# Mutating an antibody Fv against a DUF5915 domain

Our target was a DUF5915 domain-containing protein from Actinomycetes, possibly just one domain of the full protein. The site we'll be looking at was mostly helical, with strands and loops alongside.

Target sequence: MPHPFDVVRVVQNARREAGLDVSDRIALTIAVPEGISATIETHNAYIAHETLAKSIAVKDSLGDGYTGTVGDGHEIRVSVTKVD

The starting binder, an antibody Fv: VH: DVQLQESGPSLVKPSQTLSLTCSVTGDSISRNFWSWIRKFPGNRLEYMGYVSSRGRTFYNPSLKSRISITRDTSKNQYYLDLNSVTTEDTATYYCANDNLDYWGQGTLVTVSA VL: DIVLTQSPATLSVTPGNSVSLSCRASQSVQSFLHWYQQKSHESPRLLIKFASTRVSGIPSRFSGSGSGTDFTLSINSVETEDFGMYFCQQSLSNNLTFGGGTKLEIK

Here is the predicted structure of the unmutated complex.
Amino acid sequence: MPHPFDVVRVVQNARREAGLDVSDRIALTIAVPEGISATIETHNAYIAHETLAKSIAVKDSLGDGYTGTVGDGHEIRVSVTKVD
Amino acid sequence: DVQLQESGPSLVKPSQTLSLTCSVTGDSISRNFWSWIRKFPGNRLEYMGYVSSRGRTFYNPSLKSRISITRDTSKNQYYLDLNSVTTEDTATYYCANDNLDYWGQGTLVTVSA
Amino acid sequence: DIVLTQSPATLSVTPGNSVSLSCRASQSVQSFLHWYQQKSHESPRLLIKFASTRVSGIPSRFSGSGSGTDFTLSINSVETEDFGMYFCQQSLSNNLTFGGGTKLEIK
């Protein structure tokens, strides 16, 4: 199972790619393989806190977004949207 | 595994532009963030900036007027240009990936008349 | 900028003894604090990511702890190969910063 820190790292890069300030809060959507969704559910509060996400939605796929790698080379895709 | 290697001149005159190349193998530079870091005499490390997967840049504010980081995705290379150098820019320059877990060998650049 | 202050600047130790290296941030970096080793003529080597997660291949005698502003790297039973420079680094902000380093040397 990938460590929740790997997910946080991917989201941090997605925030940077979107041009967000370090303090901006976001709506976070994560597309993951089925086995990885349990990590996100188990560590939801940690991921939300560390990424400043007001919400986290988990999906099977995303058409557009930032792709990153977690664990032993598993790809995930994330979309971040600044919220107020 | 990702491998990075710096190349460029080892000696640059004051007021000139320092130009370095980082050649990357084992990953596409269009997929990740790619960084430049330098280490001064006395073991002080300074993050210089990055170029993102979509070509956005971030520059250390202390260097912002002098630094440019660019890339050529067809060559899988990215570049550092540092304008108007002084002897205080003498350092070992490193390229590295987004997590800073893969670093190049480092290249010493001396700024001297 | 987020300033990372490492202490002590130099730490002399006899092999076999244990040591702790300190890194303090001028403001909270949450868990975005990482530790590197750099030996002479080598590139920095990532040891610990996100305060406490040991990178694959790093000996178990290395461990990290802390969050927010106070962080510690511990080396249990120091070996001769461990001597060199140690740096902390934060990745919370886009302007990544490093600590000034701790030199670990033989007593």

Residues are numbered sequentially along each chain, rather than by an antibody scheme. Every structure and binding effect here was computed, and none was measured.

Let's get our bearings. The target offered nonpolar side chains at F5, V8 and V22, aromatic ones at Y46 and Y66, and a polar stretch running through R9, Q12, N13, R16 and E17, with another acid at E50. The heavy chain mainly faced R9 through E17, while the light chain reached F5, V8, Q12, R16, V22 and E50.

At each step, a script mutated the best design so far, which we'll call the reference, and the result was compared with it.

## Step 1: heavy-chain N99G

Heavy-chain N99G, in CDR-H3, gave a poorer predicted binder. The asparagine had rested against target R9 and hydrogen-bonded to it, and with glycine the complex could not be modelled reliably. Glycine has no side chain to offer and makes a loop more flexible, so either could have been the cost. The starting design remained the reference.

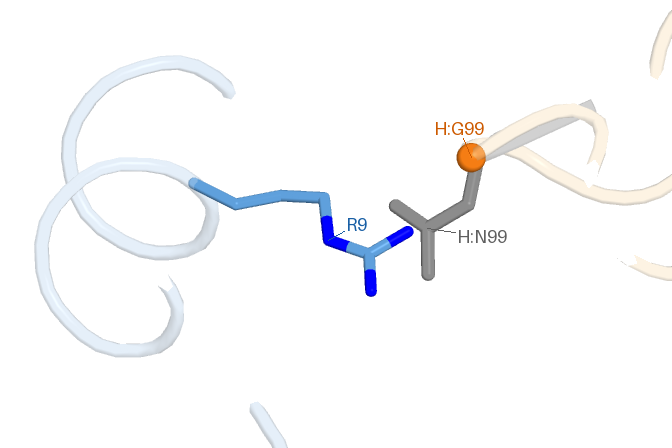
Heavy-chain N99G near target R9, with the old side chain in gray, the new one in orange and target residues in blue. Here and below, any dashes link polar atoms that lie close in one sampled model; the text counts only contacts that most of the models share.

## Step 2: light-chain L96E

Light-chain L96E, in CDR-L3, was expected to enhance affinity. Leucine had only grazed target R16, whereas glutamate formed a salt bridge with it, and the backbone of light-chain S93 picked up a hydrogen bond to the same arginine. Giving that positive charge a partner was the likely benefit. This design became the reference.

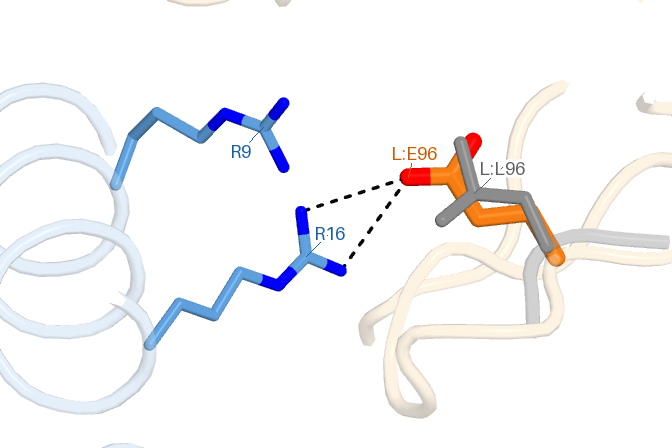
Light-chain L96E with target R9 and R16.

## Step 3: light-chain L92Y/N94R

Staying in CDR-L3, light-chain L92Y/N94R was expected to reduce affinity. Tyrosine lay against target V22, as leucine had. At position 94, asparagine's hydrogen bond to target R16 gave way to simple contact between two arginines. Losing that bond and adding a like charge may have hurt, but we can't separate it from the bulkier tyrosine. Neither mutation was kept.

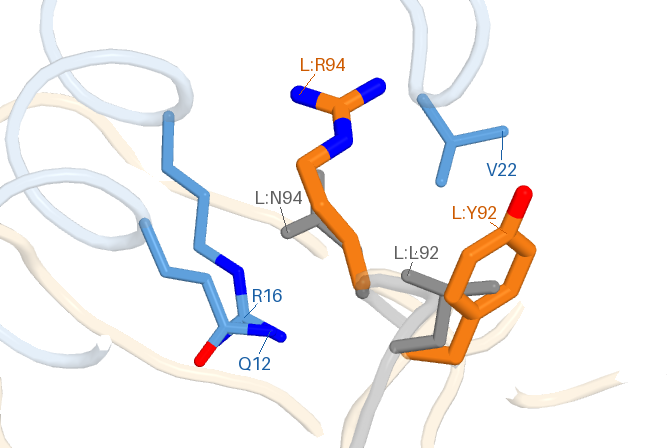
Light-chain L92Y/N94R with target Q12, R16 and V22.

## Step 4: heavy-chain F33V

With heavy-chain F33V, in CDR-H1, the design was a much poorer predicted binder. Look at what the phenylalanine had been touching: target N13, R16, E17 and Y66. With valine, no dependable binding arrangement emerged. A short, branched side chain presumably could not cover the same surface as a broad ring, and F33 stayed.

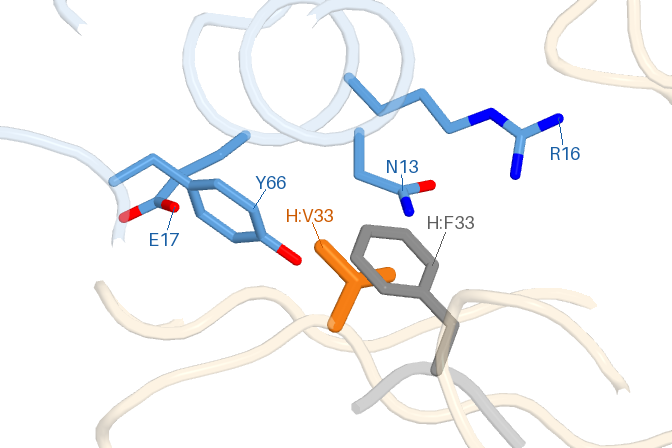
Heavy-chain F33V amid target N13, R16, E17 and Y66.

## Step 5: heavy-chain R54H/light-chain L92E

Heavy-chain R54H/light-chain L92E was expected to reduce affinity sharply. R54, in CDR-H2, had leaned on target E17 and bonded to it through its own backbone, while L92 had contacted target V22. The mutant's placement was too uncertain to read new contacts from. Histidine might have fitted badly, or glutamate might have been ill suited to a nonpolar neighbor. Both were discarded.

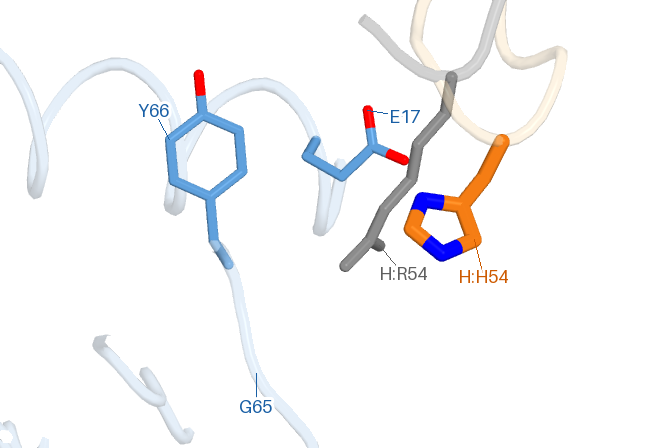
Heavy-chain R54H with target E17, G65 and Y66.

## Step 6: heavy-chain D98E

Heavy-chain D98E, in CDR-H3, left predicted affinity about the same. In the reference, aspartate hydrogen-bonded to target N13 and, through its backbone, to R9. The longer glutamate kept the N13 bond and met R9 with a salt bridge instead. Either acid apparently suited this spot, and we carried on with D98.

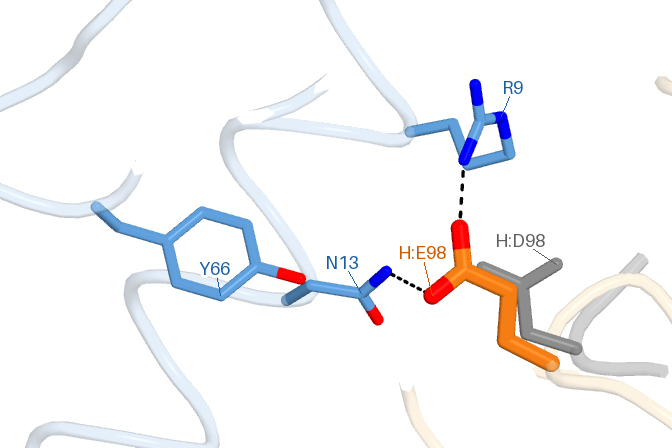
Heavy-chain D98E with target R9, N13 and Y66.

## Step 7: light-chain T53S

A better predicted binder came from light-chain T53S, in CDR-L2. Threonine and serine differ by only a methyl group, and both sat against target F5, so the contacts don't tell us why. S53 joined E96 in the new reference.

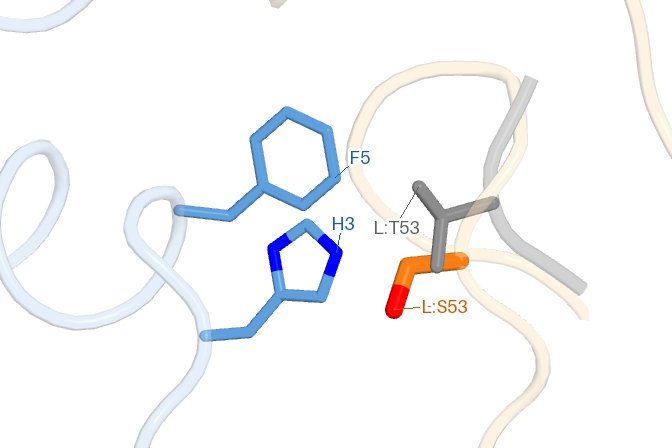
Light-chain T53S near target H3 and F5.

## Step 8: heavy-chain N32D

For heavy-chain N32D, in CDR-H1, expected affinity hardly moved. Asparagine had just brushed target Y66, and aspartate made no lasting contact with the target. Hydrogen bonds from light-chain Q30 to target E50 and from the light-chain S93 backbone to target R16 also disappeared, without evident cost. Position 32 seemed peripheral, and the reference stood.

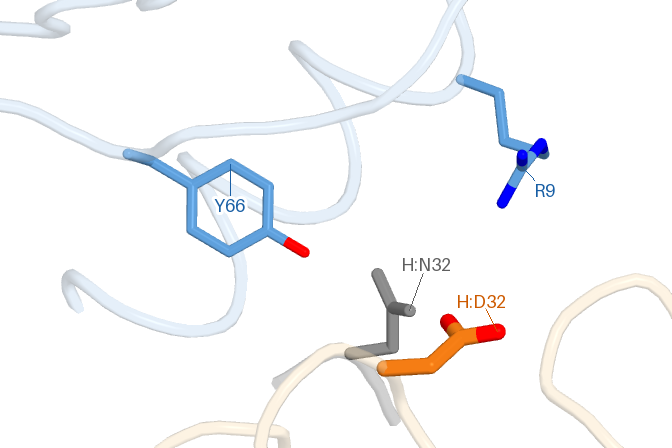
Heavy-chain N32D with target R9 and Y66.

## Step 9: heavy-chain R56K

Heavy-chain R56K, in CDR-H2, produced a comparable predicted binder. Arginine had hydrogen-bonded to the backbone of target E17, while lysine only skimmed R16, E17 and G19. The charge was preserved, and that particular bond appeared dispensable. With nothing gained, R56 remained.

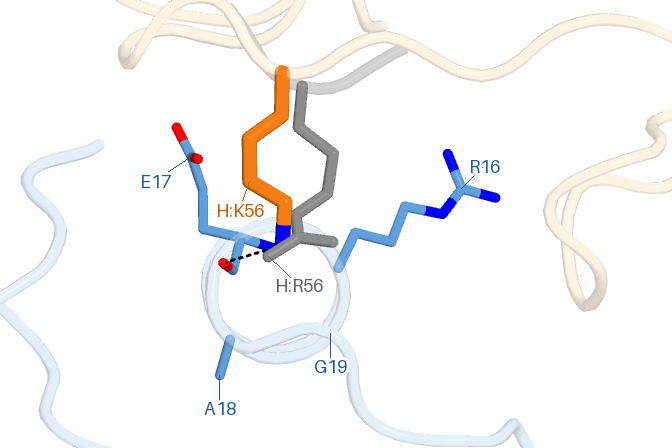
Heavy-chain R56K beside target R16, E17, A18 and G19.

## Step 10: heavy-chain N99D

Back in CDR-H3, heavy-chain N99D was expected to make little difference to affinity. Aspartate stayed against target R9 and turned the hydrogen bond into a salt bridge. Why no gain? Perhaps the extra attraction was offset by the cost of stripping water from a charge. Taken with the glycine result, this suggested that a polar side chain was useful here, charged or not. We kept N99.

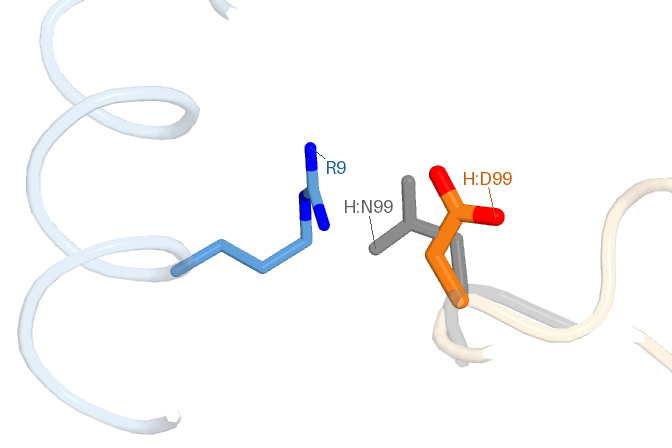
Heavy-chain N99D next to target R9.

## Step 11: light-chain F50W/S53N

Light-chain F50W/S53N, both in CDR-L2, made a better predicted binder. Phenylalanine had contacted target F5 and R9, whereas tryptophan covered F5 and V8, a nonpolar patch that plausibly suited the larger ring. Asparagine at 53 stayed against F5.

The neighbors shifted too. Light-chain K49, in the framework, exchanged a salt bridge with target D6 for contact with F5. Light-chain E96 added a salt bridge to target R9, and heavy-chain R56 gained a hydrogen bond to the target R16 backbone. This step alone couldn't divide the credit, and both mutations entered the reference.

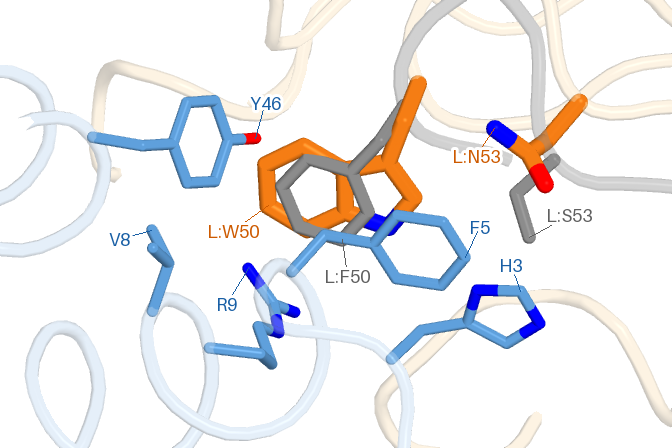
Light-chain F50W/S53N with target H3, F5, V8, R9 and Y46.

## Step 12: heavy-chain R54S

Predicted affinity was essentially unchanged by heavy-chain R54S. Serine preserved the backbone hydrogen bond to target E17 and replaced arginine's packing with a side-chain hydrogen bond, although heavy-chain R56 let go of the target R16 backbone. So position 54 didn't seem to need a positive charge, even beside an acid. The reference kept R54.

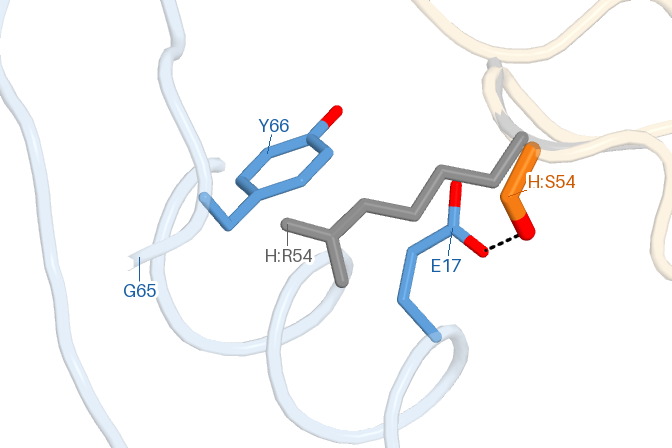
Heavy-chain R54S with target E17, G65 and Y66.

## Step 13: heavy-chain R54N/light-chain Q30D

Heavy-chain R54N/light-chain Q30D yielded a far poorer predicted binder. Asparagine retained the old contacts with target E17 and added hydrogen bonds to its side chain and backbone. In CDR-L1, however, Q30 had packed against and hydrogen-bonded to target E50, and aspartate put a negative charge beside that acid.

Light-chain N53 gained contact with target H3, but light-chain S31 lost its bond to target Y46, and heavy-chain Y50 and R56 lost their hold on target R16. Since serine had been tolerated at 54, repulsion at E50 was the likelier culprit, though neither mutation was tested alone. The pair was dropped.

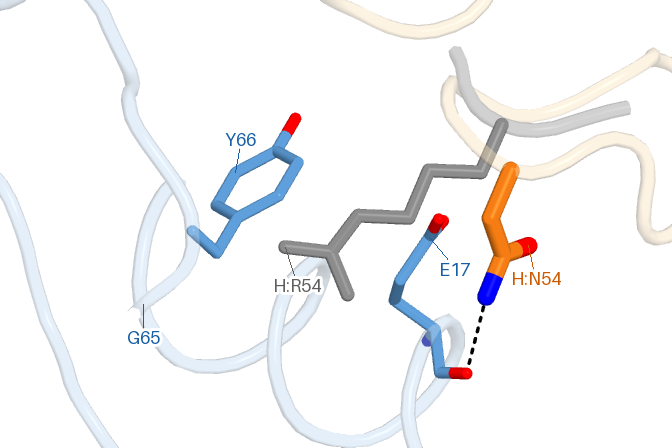
Heavy-chain R54N with target E17, G65 and Y66.

## Step 14: heavy-chain F33I

A large reduction in affinity was expected from heavy-chain F33I. Isoleucine still touched target N13 and R16, but no longer reached E17 or Y66. Heavy-chain R56 traded its bond to the target R16 backbone for contact with G19, and light-chain E96 lost its salt bridge to target R9. As with valine, being hydrophobic was apparently not enough, and F33 was retained.

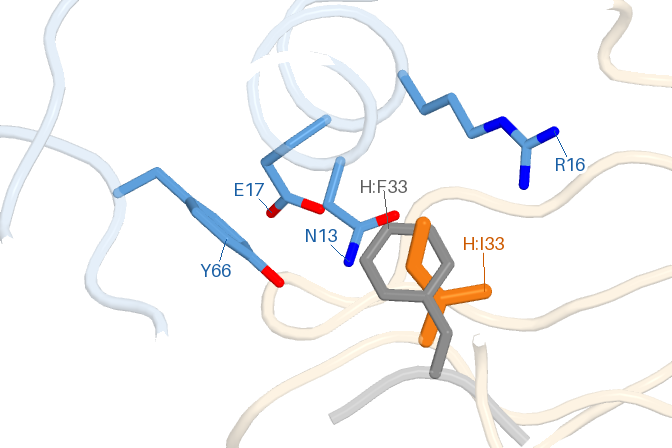
Heavy-chain F33I amid target N13, R16, E17 and Y66.

## Step 15: light-chain N53S

Light-chain N53S gave a predicted binder on a par with the reference. Both side chains lay against target F5. Notice that this undid half of step 11 and kept the benefit, which pointed to F50W as the source of that gain. N53 stayed in place.

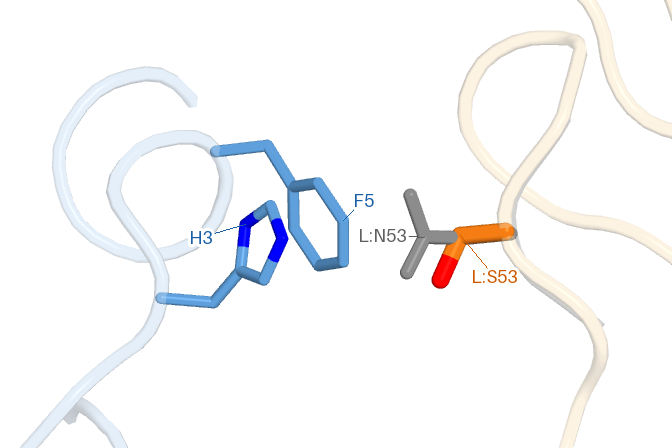
Light-chain N53S near target H3 and F5.

## Step 16: heavy-chain F33M

Heavy-chain F33M was expected to reduce affinity. Methionine held on to target R16 but gave up N13, E17 and Y66. The penalty was milder than with valine or isoleucine, perhaps because a flexible, unbranched chain fitted more easily, yet it still didn't replace the ring. The reference was unchanged.

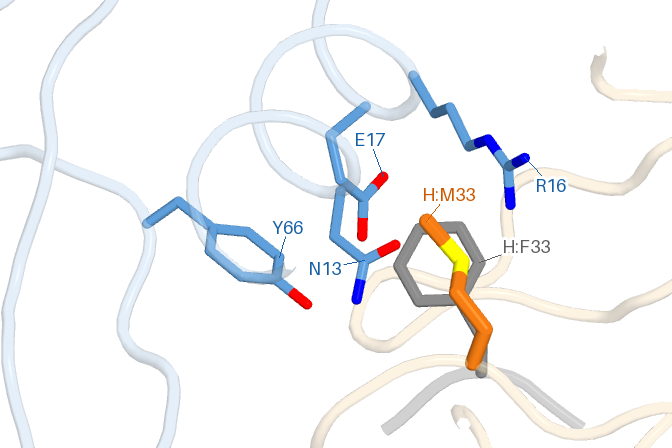
Heavy-chain F33M amid target N13, R16, E17 and Y66.

## The resulting design

The best design overall came from step 11. Relative to the start it carried light-chain F50W/T53N/L96E, with the heavy chain untouched. It was a far better predicted binder, and its interface was modelled with confidence.

Its sequence: VH: DVQLQESGPSLVKPSQTLSLTCSVTGDSISRNFWSWIRKFPGNRLEYMGYVSSRGRTFYNPSLKSRISITRDTSKNQYYLDLNSVTTEDTATYYCANDNLDYWGQGTLVTVSA VL: DIVLTQSPATLSVTPGNSVSLSCRASQSVQSFLHWYQQKSHESPRLLIKWASNRVSGIPSRFSGSGSGTDFTLSINSVETEDFGMYFCQQSLSNNETFGGGTKLEIK

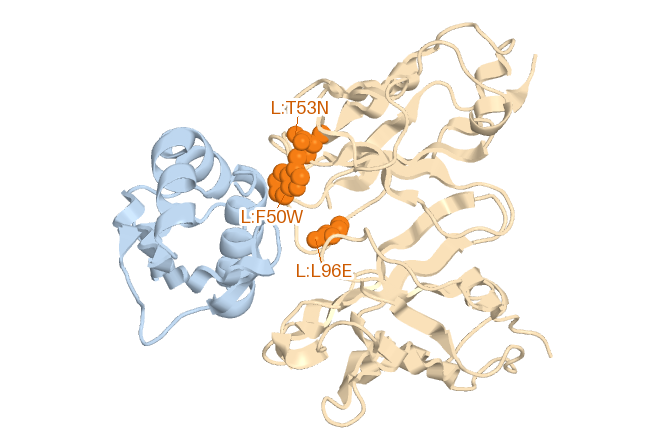
The whole final complex, with the target in pale blue, the binder in pale orange and side chains that differ from the start as orange spheres.

## What this target wants from a binder

So what should you take home? The predictions favored a broad aromatic ring at heavy-chain 33, spanning target N13, R16, E17 and Y66, and tryptophan at light-chain 50 over target F5 and V8. Beside that tryptophan, serine or asparagine served equally at light-chain 53.

For target R9 and R16, they favored glutamate at light-chain 96, supported by an acid at heavy-chain 98 and asparagine or aspartate at heavy-chain 99. Target E17 was held by CDR-H2 serines and backbone hydrogen bonds, with some freedom at heavy-chain 54 and 56, while neutral polar residues at light-chain 30 and 31 met target E50.

The predictions argued against aliphatic replacements for heavy-chain F33 and against glycine at heavy-chain 99. More tentatively, because these came only in paired mutations, they discouraged an acid facing target E50 or V22, and an arginine facing target R16.